Student: What would a binder have to offer a surface arginine that carries a full positive charge and has other charged side chains for neighbors? I have this target, acetylglutamate kinase from Bacillota: MLLVMVSTAAGYWKYHFANYGQMNLMNELRKLWTEHMYWTRLFLISSLSGLPDLEVTTNRLLRNPSDFSKVLEVFYGKQKAETFRSLLEDHLKIAAVIVDQTMKGNEKVTEQYARLWYSNADRIAAFLASINPCWSEEEWKNLLYEHLKMTGEELAARLTGDFINDGIIFDRIEEQGLAMADVMAAGMINQFDI
And this is the starting binder, a small helical protein of 83 residues: SKKSRRDKLEEALARAAAGNEDIGEALIEAFDDADDDDDDDDDDILDIAFDAIDNPSDYTSEEEDILIKYLLSDKGIELLAAL

Structure prediction before any mutation:
Amino acid sequence: MLLVMVSTAAGYWKYHFANYGQMNLMNELRKLWTEHMYWTRLFLISSLSGLPDLEVTTNRLLRNPSDFSKVLEVFYGKQKAETFRSLLEDHLKIAAVIVDQTMKGNEKVTEQYARLWYSNADRIAAFLASINPCWSEEEWKNLLYEHLKMTGEELAARLTGDFINDGIIFDRIEEQGLAMADVMAAGMINQFDI
Amino acid sequence: SKKSRRDKLEEALARAAAGNEDIGEALIEAFDDADDDDDDDDDDILDIAFDAIDNPSDYTSEEEDILIKYLLSDKGIELLAAL
Repeated sequence: MLLVMVSTAAGYWKYHFANYGQMNLMNELRKLWTEHMYWTRLFLISSLSGLPDLEVTTNRLLRNPSDFSKVLEVFYGKQKAETFRSLLEDHLKIAAVIVDQTMKGNEKVTEQYARLWYSNADRIAAFLASINPCWSEEEWKNLLYEHLKMTGEELAARLTGDFINDGIIFDRIEEQGLAMADVMAAGMINQFDI
Repeated sequence: SKKSRRDKLEEALARAAAGNEDIGEALIEAFDDADDDDDDDDDDILDIAFDAIDNPSDYTSEEEDILIKYLLSDKGIELLAAL
């Protein structure tokens, strides 16, 4: 049994004894959500700076939903894992269009896709709540909205060359990603008696 | 005023439900099967998809899903990037 510190959706730290299965799940989800945040940032950097690694970076980012699906499939089966994979893939593709259209100055299309992005977040929150009674739809919506808002702030900071705020914002983005991972892990531990 | 486009959406949903086409292909096929000499079928689908974003209450959840999947397909993203 291992002593671990966990972040909760209430924003406080709690020491908890975890068995190996609990620790392994927490580690896998923290890895997946952190990779989500970091590969999104690498994508933003490559896109906005016109770097020649953009295609490779984009392909790696778009693998993230499949990696999530592999973990979720173990607990929820292929159909539910595929639904989450598809929703998360849409989330990333919408973000990519927002970046591209923002760079082109297409404000109307950018606004349309921003609304689509939040609608997609609603669908993710509703889906997660539908498969795990320990997951609140309102809580997931709040987590996802904050993630979308901070990702938009990250984009804006980089576009204006505000690299000091860019760094500050990304520390918060990472902390949010770890909080989302811990909420996801806690609900799965409770639902499956891990 | 958009009845024929709605009939095409209903056909696309039926094709996707039949299980042998992805949603984007079903939408393209439904719009292609109309007797048209117009090579702007992709523009028609884009117009409907943007209308669904702007006026979501005019569309069912299933219609929104197929149009959103088209927008995010490789074809949809390619067309949008060309704008």
The arginine I mean is the target's Arg123.

Tutor: Arg123 invites a negative partner, and in the starting design the binder's Asp65 supplies one. Nearby on the target are Asp90, Lys93, Arg115 and Leu116, so charge and grease sit side by side. Remember that everything here, structures and effects on binding alike, is computed rather than measured.

Student: Consider aspartate 65 to arginine together with leucine 71 to phenylalanine. Does the variant raise, lower, or preserve binding to the target?

Tutor: Lowers it, by a large predicted margin, so the starting design stays the baseline. Both residues sit on the binder's helix 4. Asp65 forms a salt bridge with the target's Arg123, while Leu71 only grazes Tyr113. With both substitutions, the model finds no docking it trusts, so there are no new contacts to read. Arginine facing arginine would probably repel, but the two changes came together and can't be separated.

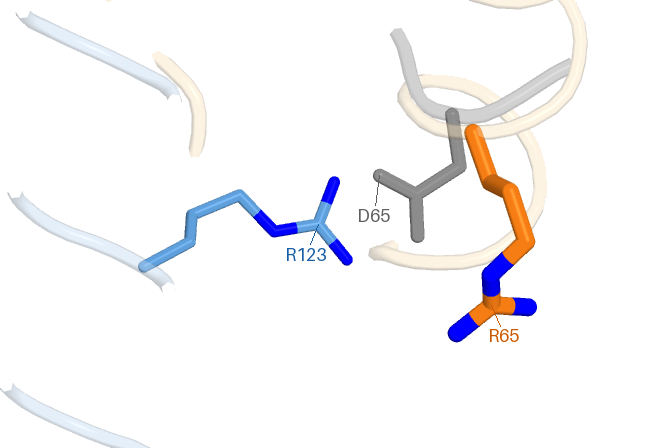
Close-up of aspartate 65 to arginine, with the old side chain gray, the new one orange and the target's Arg123 blue. Throughout, dashed lines are the polar contacts of just the one model drawn; some don't hold up in repeat predictions, and the text doesn't count them.

Student: Any binding benefit from isoleucine 77 to valine?

Tutor: No predicted benefit, and no harm; the baseline is unchanged. Residue 77 is on helix 5, where isoleucine lightly brushes the target's Lys93 and Val97. Valine makes no lasting contact. It is slightly smaller and just as greasy, so probably little was there to lose.

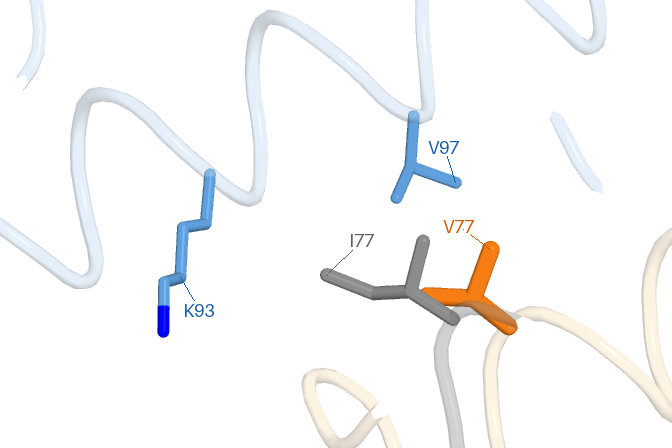
Close-up of isoleucine 77 to valine, with the target's Lys93 and Val97.

Student: Would the variant with isoleucine 68 to leucine and alanine 81 to lysine hurt the binder's grip on the target?

Tutor: No, binding is predicted to hold steady, and the baseline stays as it was. On helix 4, residue 68 rests against the target's Leu116 as either isoleucine or leucine, two greasy side chains of equal size. On helix 5, lysine 81 now lies against Asp100, and the backbone hydrogen bond from residue 81 to Lys104 survives. Elsewhere, Phe50 picks up Val109 and Ile53 picks up Leu116. The contacts don't show why these additions bring no gain.

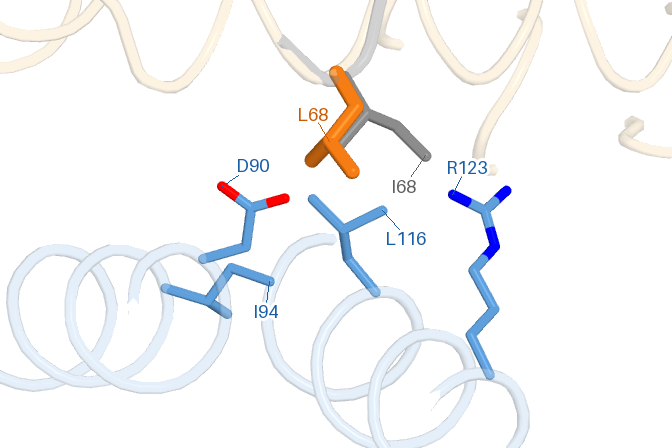
Close-up of isoleucine 68 to leucine, with the target's Asp90, Ile94, Leu116 and Arg123.

Student: Assuming the variant with phenylalanine 50 to tyrosine and aspartate 54 to lysine were built, would it beat the running best at binding the target?

Tutor: Probably not; it is predicted to fall far short, and the baseline stands. Both positions are on helix 3. Phe50 lies against the target's Gln112 and Tyr113, and Asp54 has a hydrogen bond to Gln112 and a salt bridge with Arg115. The variant gets no docking the model can vouch for. Lysine 54 would set a positive charge opposite Arg115, a likely problem, though the tyrosine's share is unknown.

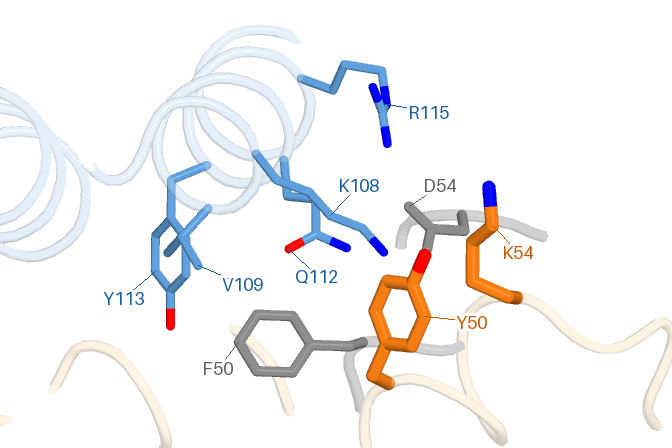
Close-up of phenylalanine 50 to tyrosine and aspartate 54 to lysine, laid onto the earlier design's pose, with the target's Lys108, Val109, Gln112, Tyr113 and Arg115.

Student: Suppose isoleucine 68 to threonine were introduced into the binder. What would happen to its binding?

Tutor: It would likely improve, by the predictions, and this variant becomes the new baseline. Isoleucine 68 touches only the target's Leu116, whereas threonine touches both Leu116 and Asp90. The whole binder also shifts. Ile53 trades Gln112 for Arg115 and Leu116, and Glu64 comes up against Arg123, while Phe50 leaves Tyr113 and Asp54 gives up its hydrogen bond to Gln112. One plausible reason for the gain is that threonine, smaller and partly polar, is better suited to a spot between an acid and a leucine.

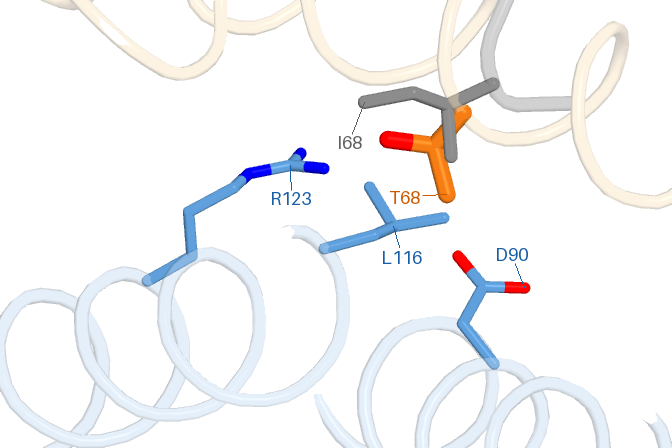
Close-up of isoleucine 68 to threonine, with the target's Asp90, Leu116 and Arg123.

Student: Consider lysine 69 to arginine, leucine 72 to arginine and isoleucine 77 to threonine, all in one variant. Does it raise, lower, or preserve binding?

Tutor: Lowers it, with a large predicted loss, so the threonine 68 design remains the baseline. On helix 4, Lys69 has a hydrogen bond to the target's Ser86 and a salt bridge with Asp90, and Leu72 nestles among Asp90, Lys93 and Ile94. On helix 5, Ile77 leans on Val97. The variant yields no dependable docking. Arginine 72 would bring positive charge close to Lys93, which may be part of the trouble, but three changes at once leave the blame unassigned.

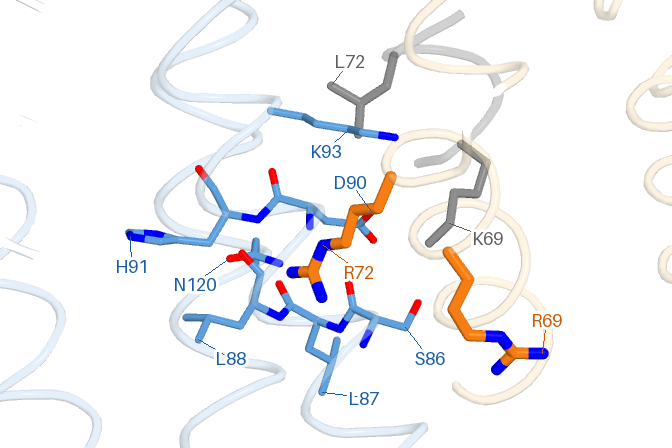
Close-up of leucine 72 to arginine and lysine 69 to arginine, laid onto the earlier design's pose, with the target's Ser86, Leu87, Leu88, Asp90, His91, Lys93 and Asn120.

Student: Any binding benefit from aspartate 54 to glutamine, threonine 68 to arginine and leucine 72 to tryptophan, taken together?

Tutor: None. The variant is a serious predicted liability, and the baseline is kept. Before the change, Asp54 holds the target's Arg115 by a salt bridge, Thr68 touches Asp90 and Leu116, and Leu72 sits against Asp90, Lys93 and Ile94. Afterwards the model can't settle on a docking. Glutamine has no charge with which to answer Arg115, which probably costs something, yet nothing here isolates that from the other two substitutions.

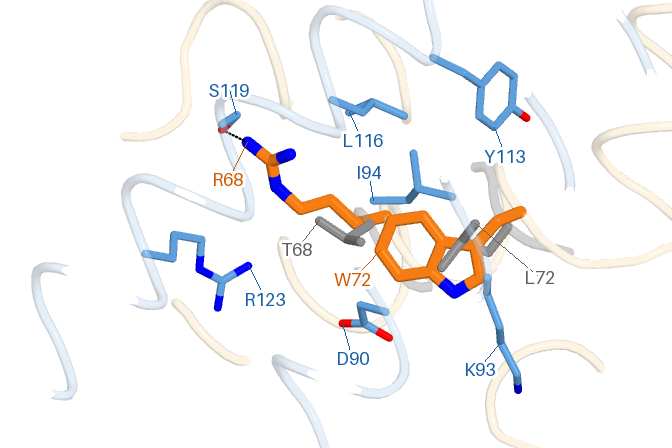
Close-up of leucine 72 to tryptophan and threonine 68 to arginine, with the target's Asp90, Lys93, Ile94, Tyr113, Leu116, Ser119 and Arg123.

Student: Would the variant with isoleucine 53 to valine and leucine 80 to alanine hurt the binder's grip on the target?

Tutor: No, it is predicted to improve it, and both substitutions go into the new baseline. On helix 3, valine 53 keeps the target's Arg115 and Leu116 but lets go of Ser119. On helix 5, leucine 80 rests on Tyr113, and alanine merely skims Tyr113 and Val109. Meanwhile Phe50 regains Tyr113, and Thr68 loses Leu116. Perhaps the smaller side chains leave Phe50 more room at Tyr113. Which of the two matters more can't be told.

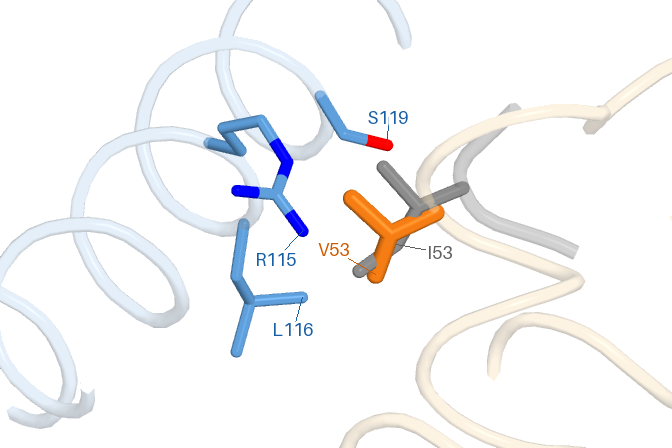
Close-up of isoleucine 53 to valine, with the target's Arg115, Leu116 and Ser119.

Student: Assuming the serine 61 to leucine variant were built, would it beat the running best?

Tutor: Probably not; the prediction has them about even, and the baseline doesn't change. Residue 61, on helix 4, lies at the fringe of the target's Arg123 and makes only slight contact with it as serine or as leucine. Leucine adds bulk but no charge for the arginine to pair with, which may be why nothing moves.

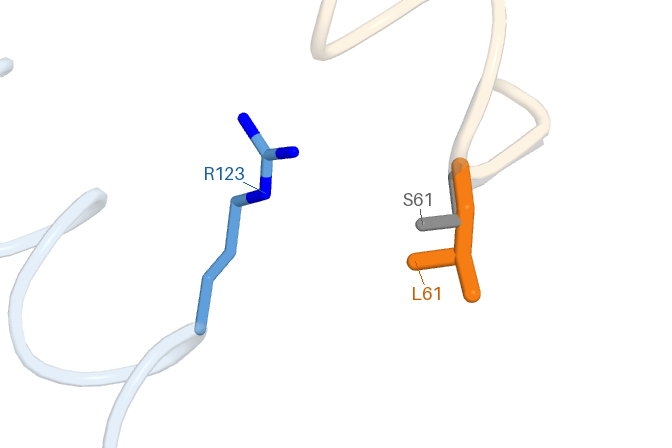
Close-up of serine 61 to leucine, with the target's Arg123.

Student: Suppose phenylalanine 50 to tryptophan, glutamate 64 to histidine and leucine 72 to proline were introduced together. What would happen to binding?

Tutor: It would probably weaken badly, according to the model, so the baseline stays. Phe50 covers the target's Gln112 and Tyr113, Glu64 has a salt bridge with Arg123, and Leu72 fills in around Asp90, Lys93 and Ile94. The variant has no docking worth reading. Histidine gives up glutamate's negative charge, a likely loss beside Arg123, but the other two changes could matter as much or more.

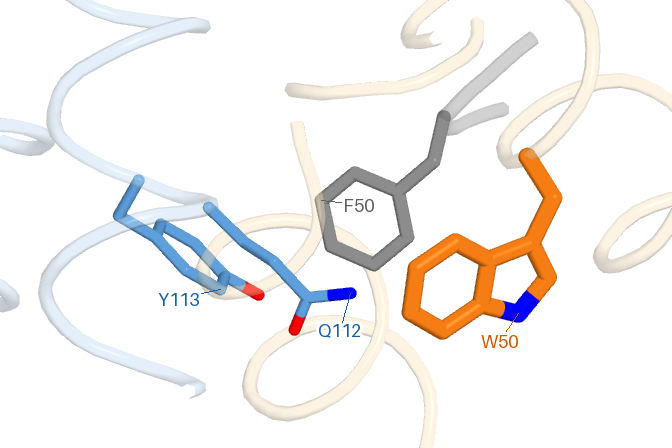
Close-up of phenylalanine 50 to tryptophan, laid onto the earlier design's pose, with the target's Gln112 and Tyr113.

Student: Consider alanine 81 to tryptophan. Does it raise, lower, or preserve binding to the target?

Tutor: Lowers it, by prediction, and the baseline keeps its alanine. Alanine 81 has only faint contact with the target's Gln101, Asn106 and Val109. Tryptophan lies firmly against Gln101, Lys104 and Asn106, and Asp65 even gains a salt bridge with Arg123. So more contact doesn't mean better binding here. A large, mostly greasy ring is probably a poor match for such polar neighbors.

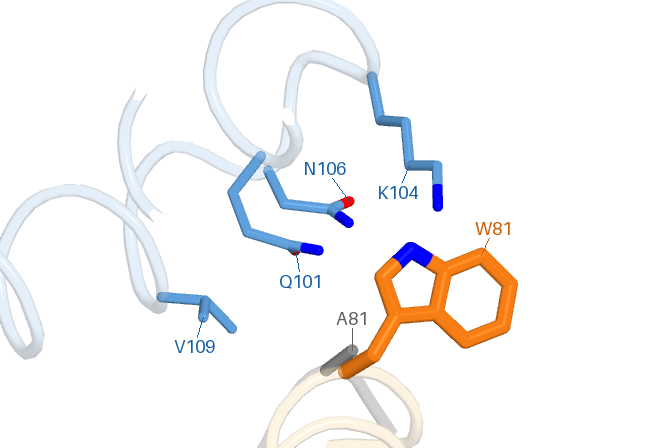
Close-up of alanine 81 to tryptophan, with the target's Gln101, Lys104, Asn106 and Val109.

Student: Any binding benefit from glutamate 64 to isoleucine with threonine 68 to isoleucine?

Tutor: None. The pair is a predicted liability, and the baseline is retained. Isoleucine 64 still touches the target's Arg123, but the salt bridge is gone, since isoleucine has no charge. Isoleucine 68 leaves Asp90 for Leu116 and Arg123. In partial compensation, Asp65 moves out of the uncomfortable neighborhood of Asp90, a fellow acid, and pairs with Arg123. This variant alone can't divide the loss between the two positions.

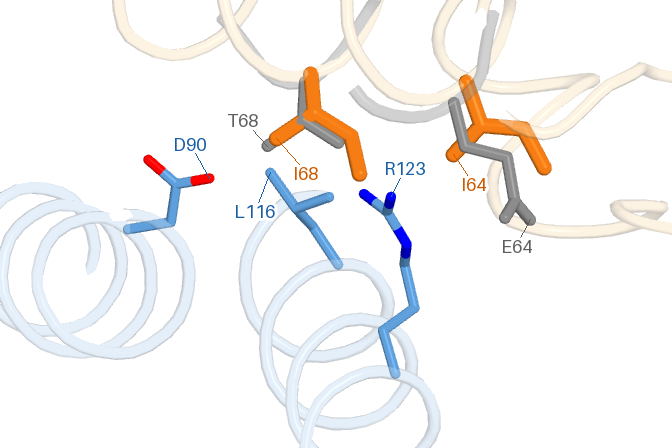
Close-up of threonine 68 to isoleucine and glutamate 64 to isoleucine, with the target's Asp90, Leu116 and Arg123.

Student: Would the variant with alanine 34 to serine, leucine 46 to methionine and alanine 81 to glutamate hurt the binder's grip?

Tutor: No, it is predicted to improve it, and all three substitutions join the baseline. Residue 34, in a loop, and residue 46, on helix 3, don't touch the target before or after. Glutamate 81 does: it forms a salt bridge with Lys104 and a hydrogen bond to Gln101, despite sitting near the like-charged Asp100. Thr68 also recovers Leu116. The new charge pairing is a likely contributor, but the other two changes haven't been ruled out.

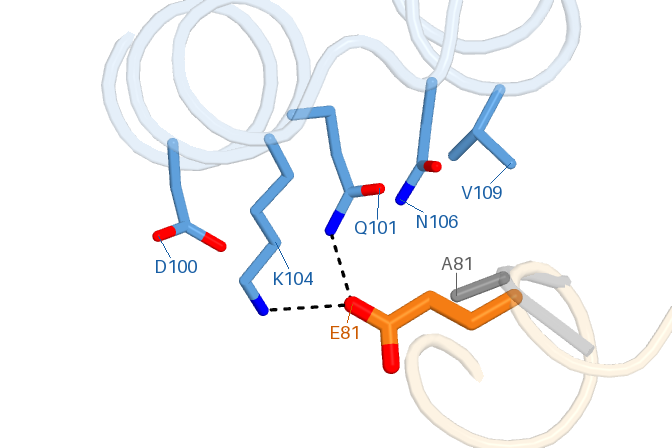
Close-up of alanine 81 to glutamate, with the target's Asp100, Gln101, Lys104, Asn106 and Val109.

Student: Assuming the glutamate 81 to aspartate variant were built, would it beat the running best?

Tutor: Probably not; it is predicted to fall short, and glutamate stays in the baseline. Aspartate loses both the salt bridge with the target's Lys104 and the contacts with Gln101, getting a hydrogen bond to Asn106 in return. The charge is the same but the side chain is shorter, so reach is the probable difference.

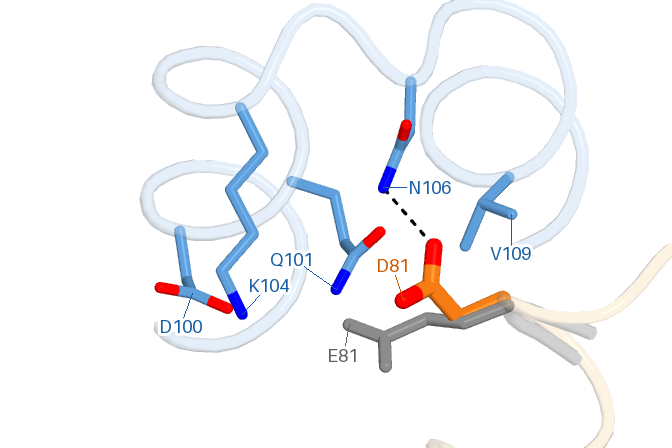
Close-up of glutamate 81 to aspartate, with the target's Asp100, Gln101, Lys104, Asn106 and Val109.

Student: Suppose threonine 68 to isoleucine were introduced on its own. What would happen to binding?

Tutor: It would probably weaken, the model says, and threonine stays. Isoleucine keeps the target's Leu116 and adds Arg123, but loses Asp90, and Glu64 loses its contact with Arg123. A purely greasy side chain likely suits the edge of Asp90 less well than threonine does.

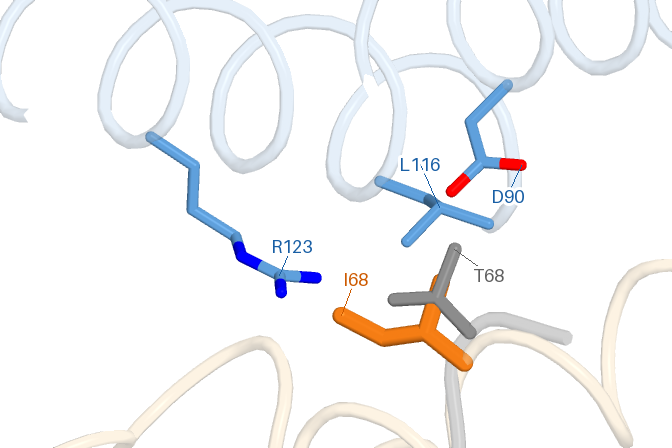
Close-up of threonine 68 to isoleucine, with the target's Asp90, Leu116 and Arg123.

Student: Which design stands at the end, then?

Tutor: The baseline with serine 34, methionine 46, valine 53, threonine 68, alanine 80 and glutamate 81. Its predicted binding is far better than the starting design's, and its modelled interface is a confident one. Here is its sequence: SKKSRRDKLEEALARAAAGNEDIGEALIEAFDDSDDDDDDDDDDIMDIAFDAVDNPSDYTSEEEDILTKYLLSDKGIELAEAL

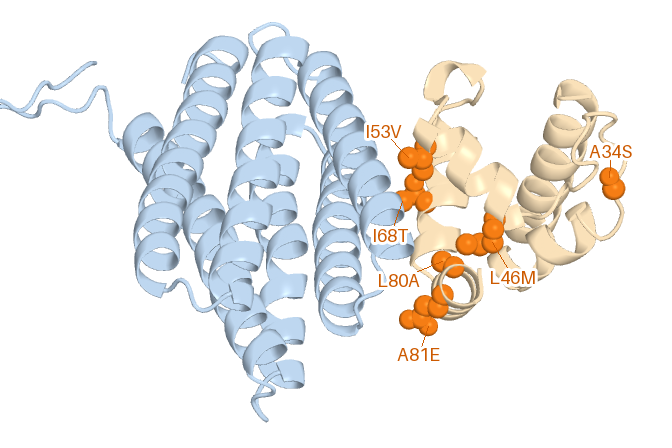
The whole final complex, target pale blue and binder pale orange, with the side chains that differ from the start as orange spheres.

Student: So what does this target want from a binder?

Tutor: The predictions favor acids facing its basic residues: Asp54 toward Arg115, Glu64 and Asp65 toward Arg123, and Glu81 toward Lys104. At 81 length counts too, as aspartate does worse than glutamate. Lys69 answers the target's Asp90 and Ser86. Between these charges, the interface wants modest greasy side chains: Val53 on Arg115 and Leu116, Leu71 on Tyr113 and Leu116, Leu72 by Ile94, and Ile77 on Val97, where valine does about as well. Phe50 supplies an aromatic face for Gln112 and Tyr113. Position 68 favors threonine, the clearest lesson, because isoleucine is predicted to be worse in both directions of the swap.

As for what to avoid, tryptophan at 81 is predicted to hurt on its own. Positive charge opposite Arg115 or Arg123 looks unwise, as do replacements at Leu72, but those were only tried in combinations, so hold these cautions more loosely.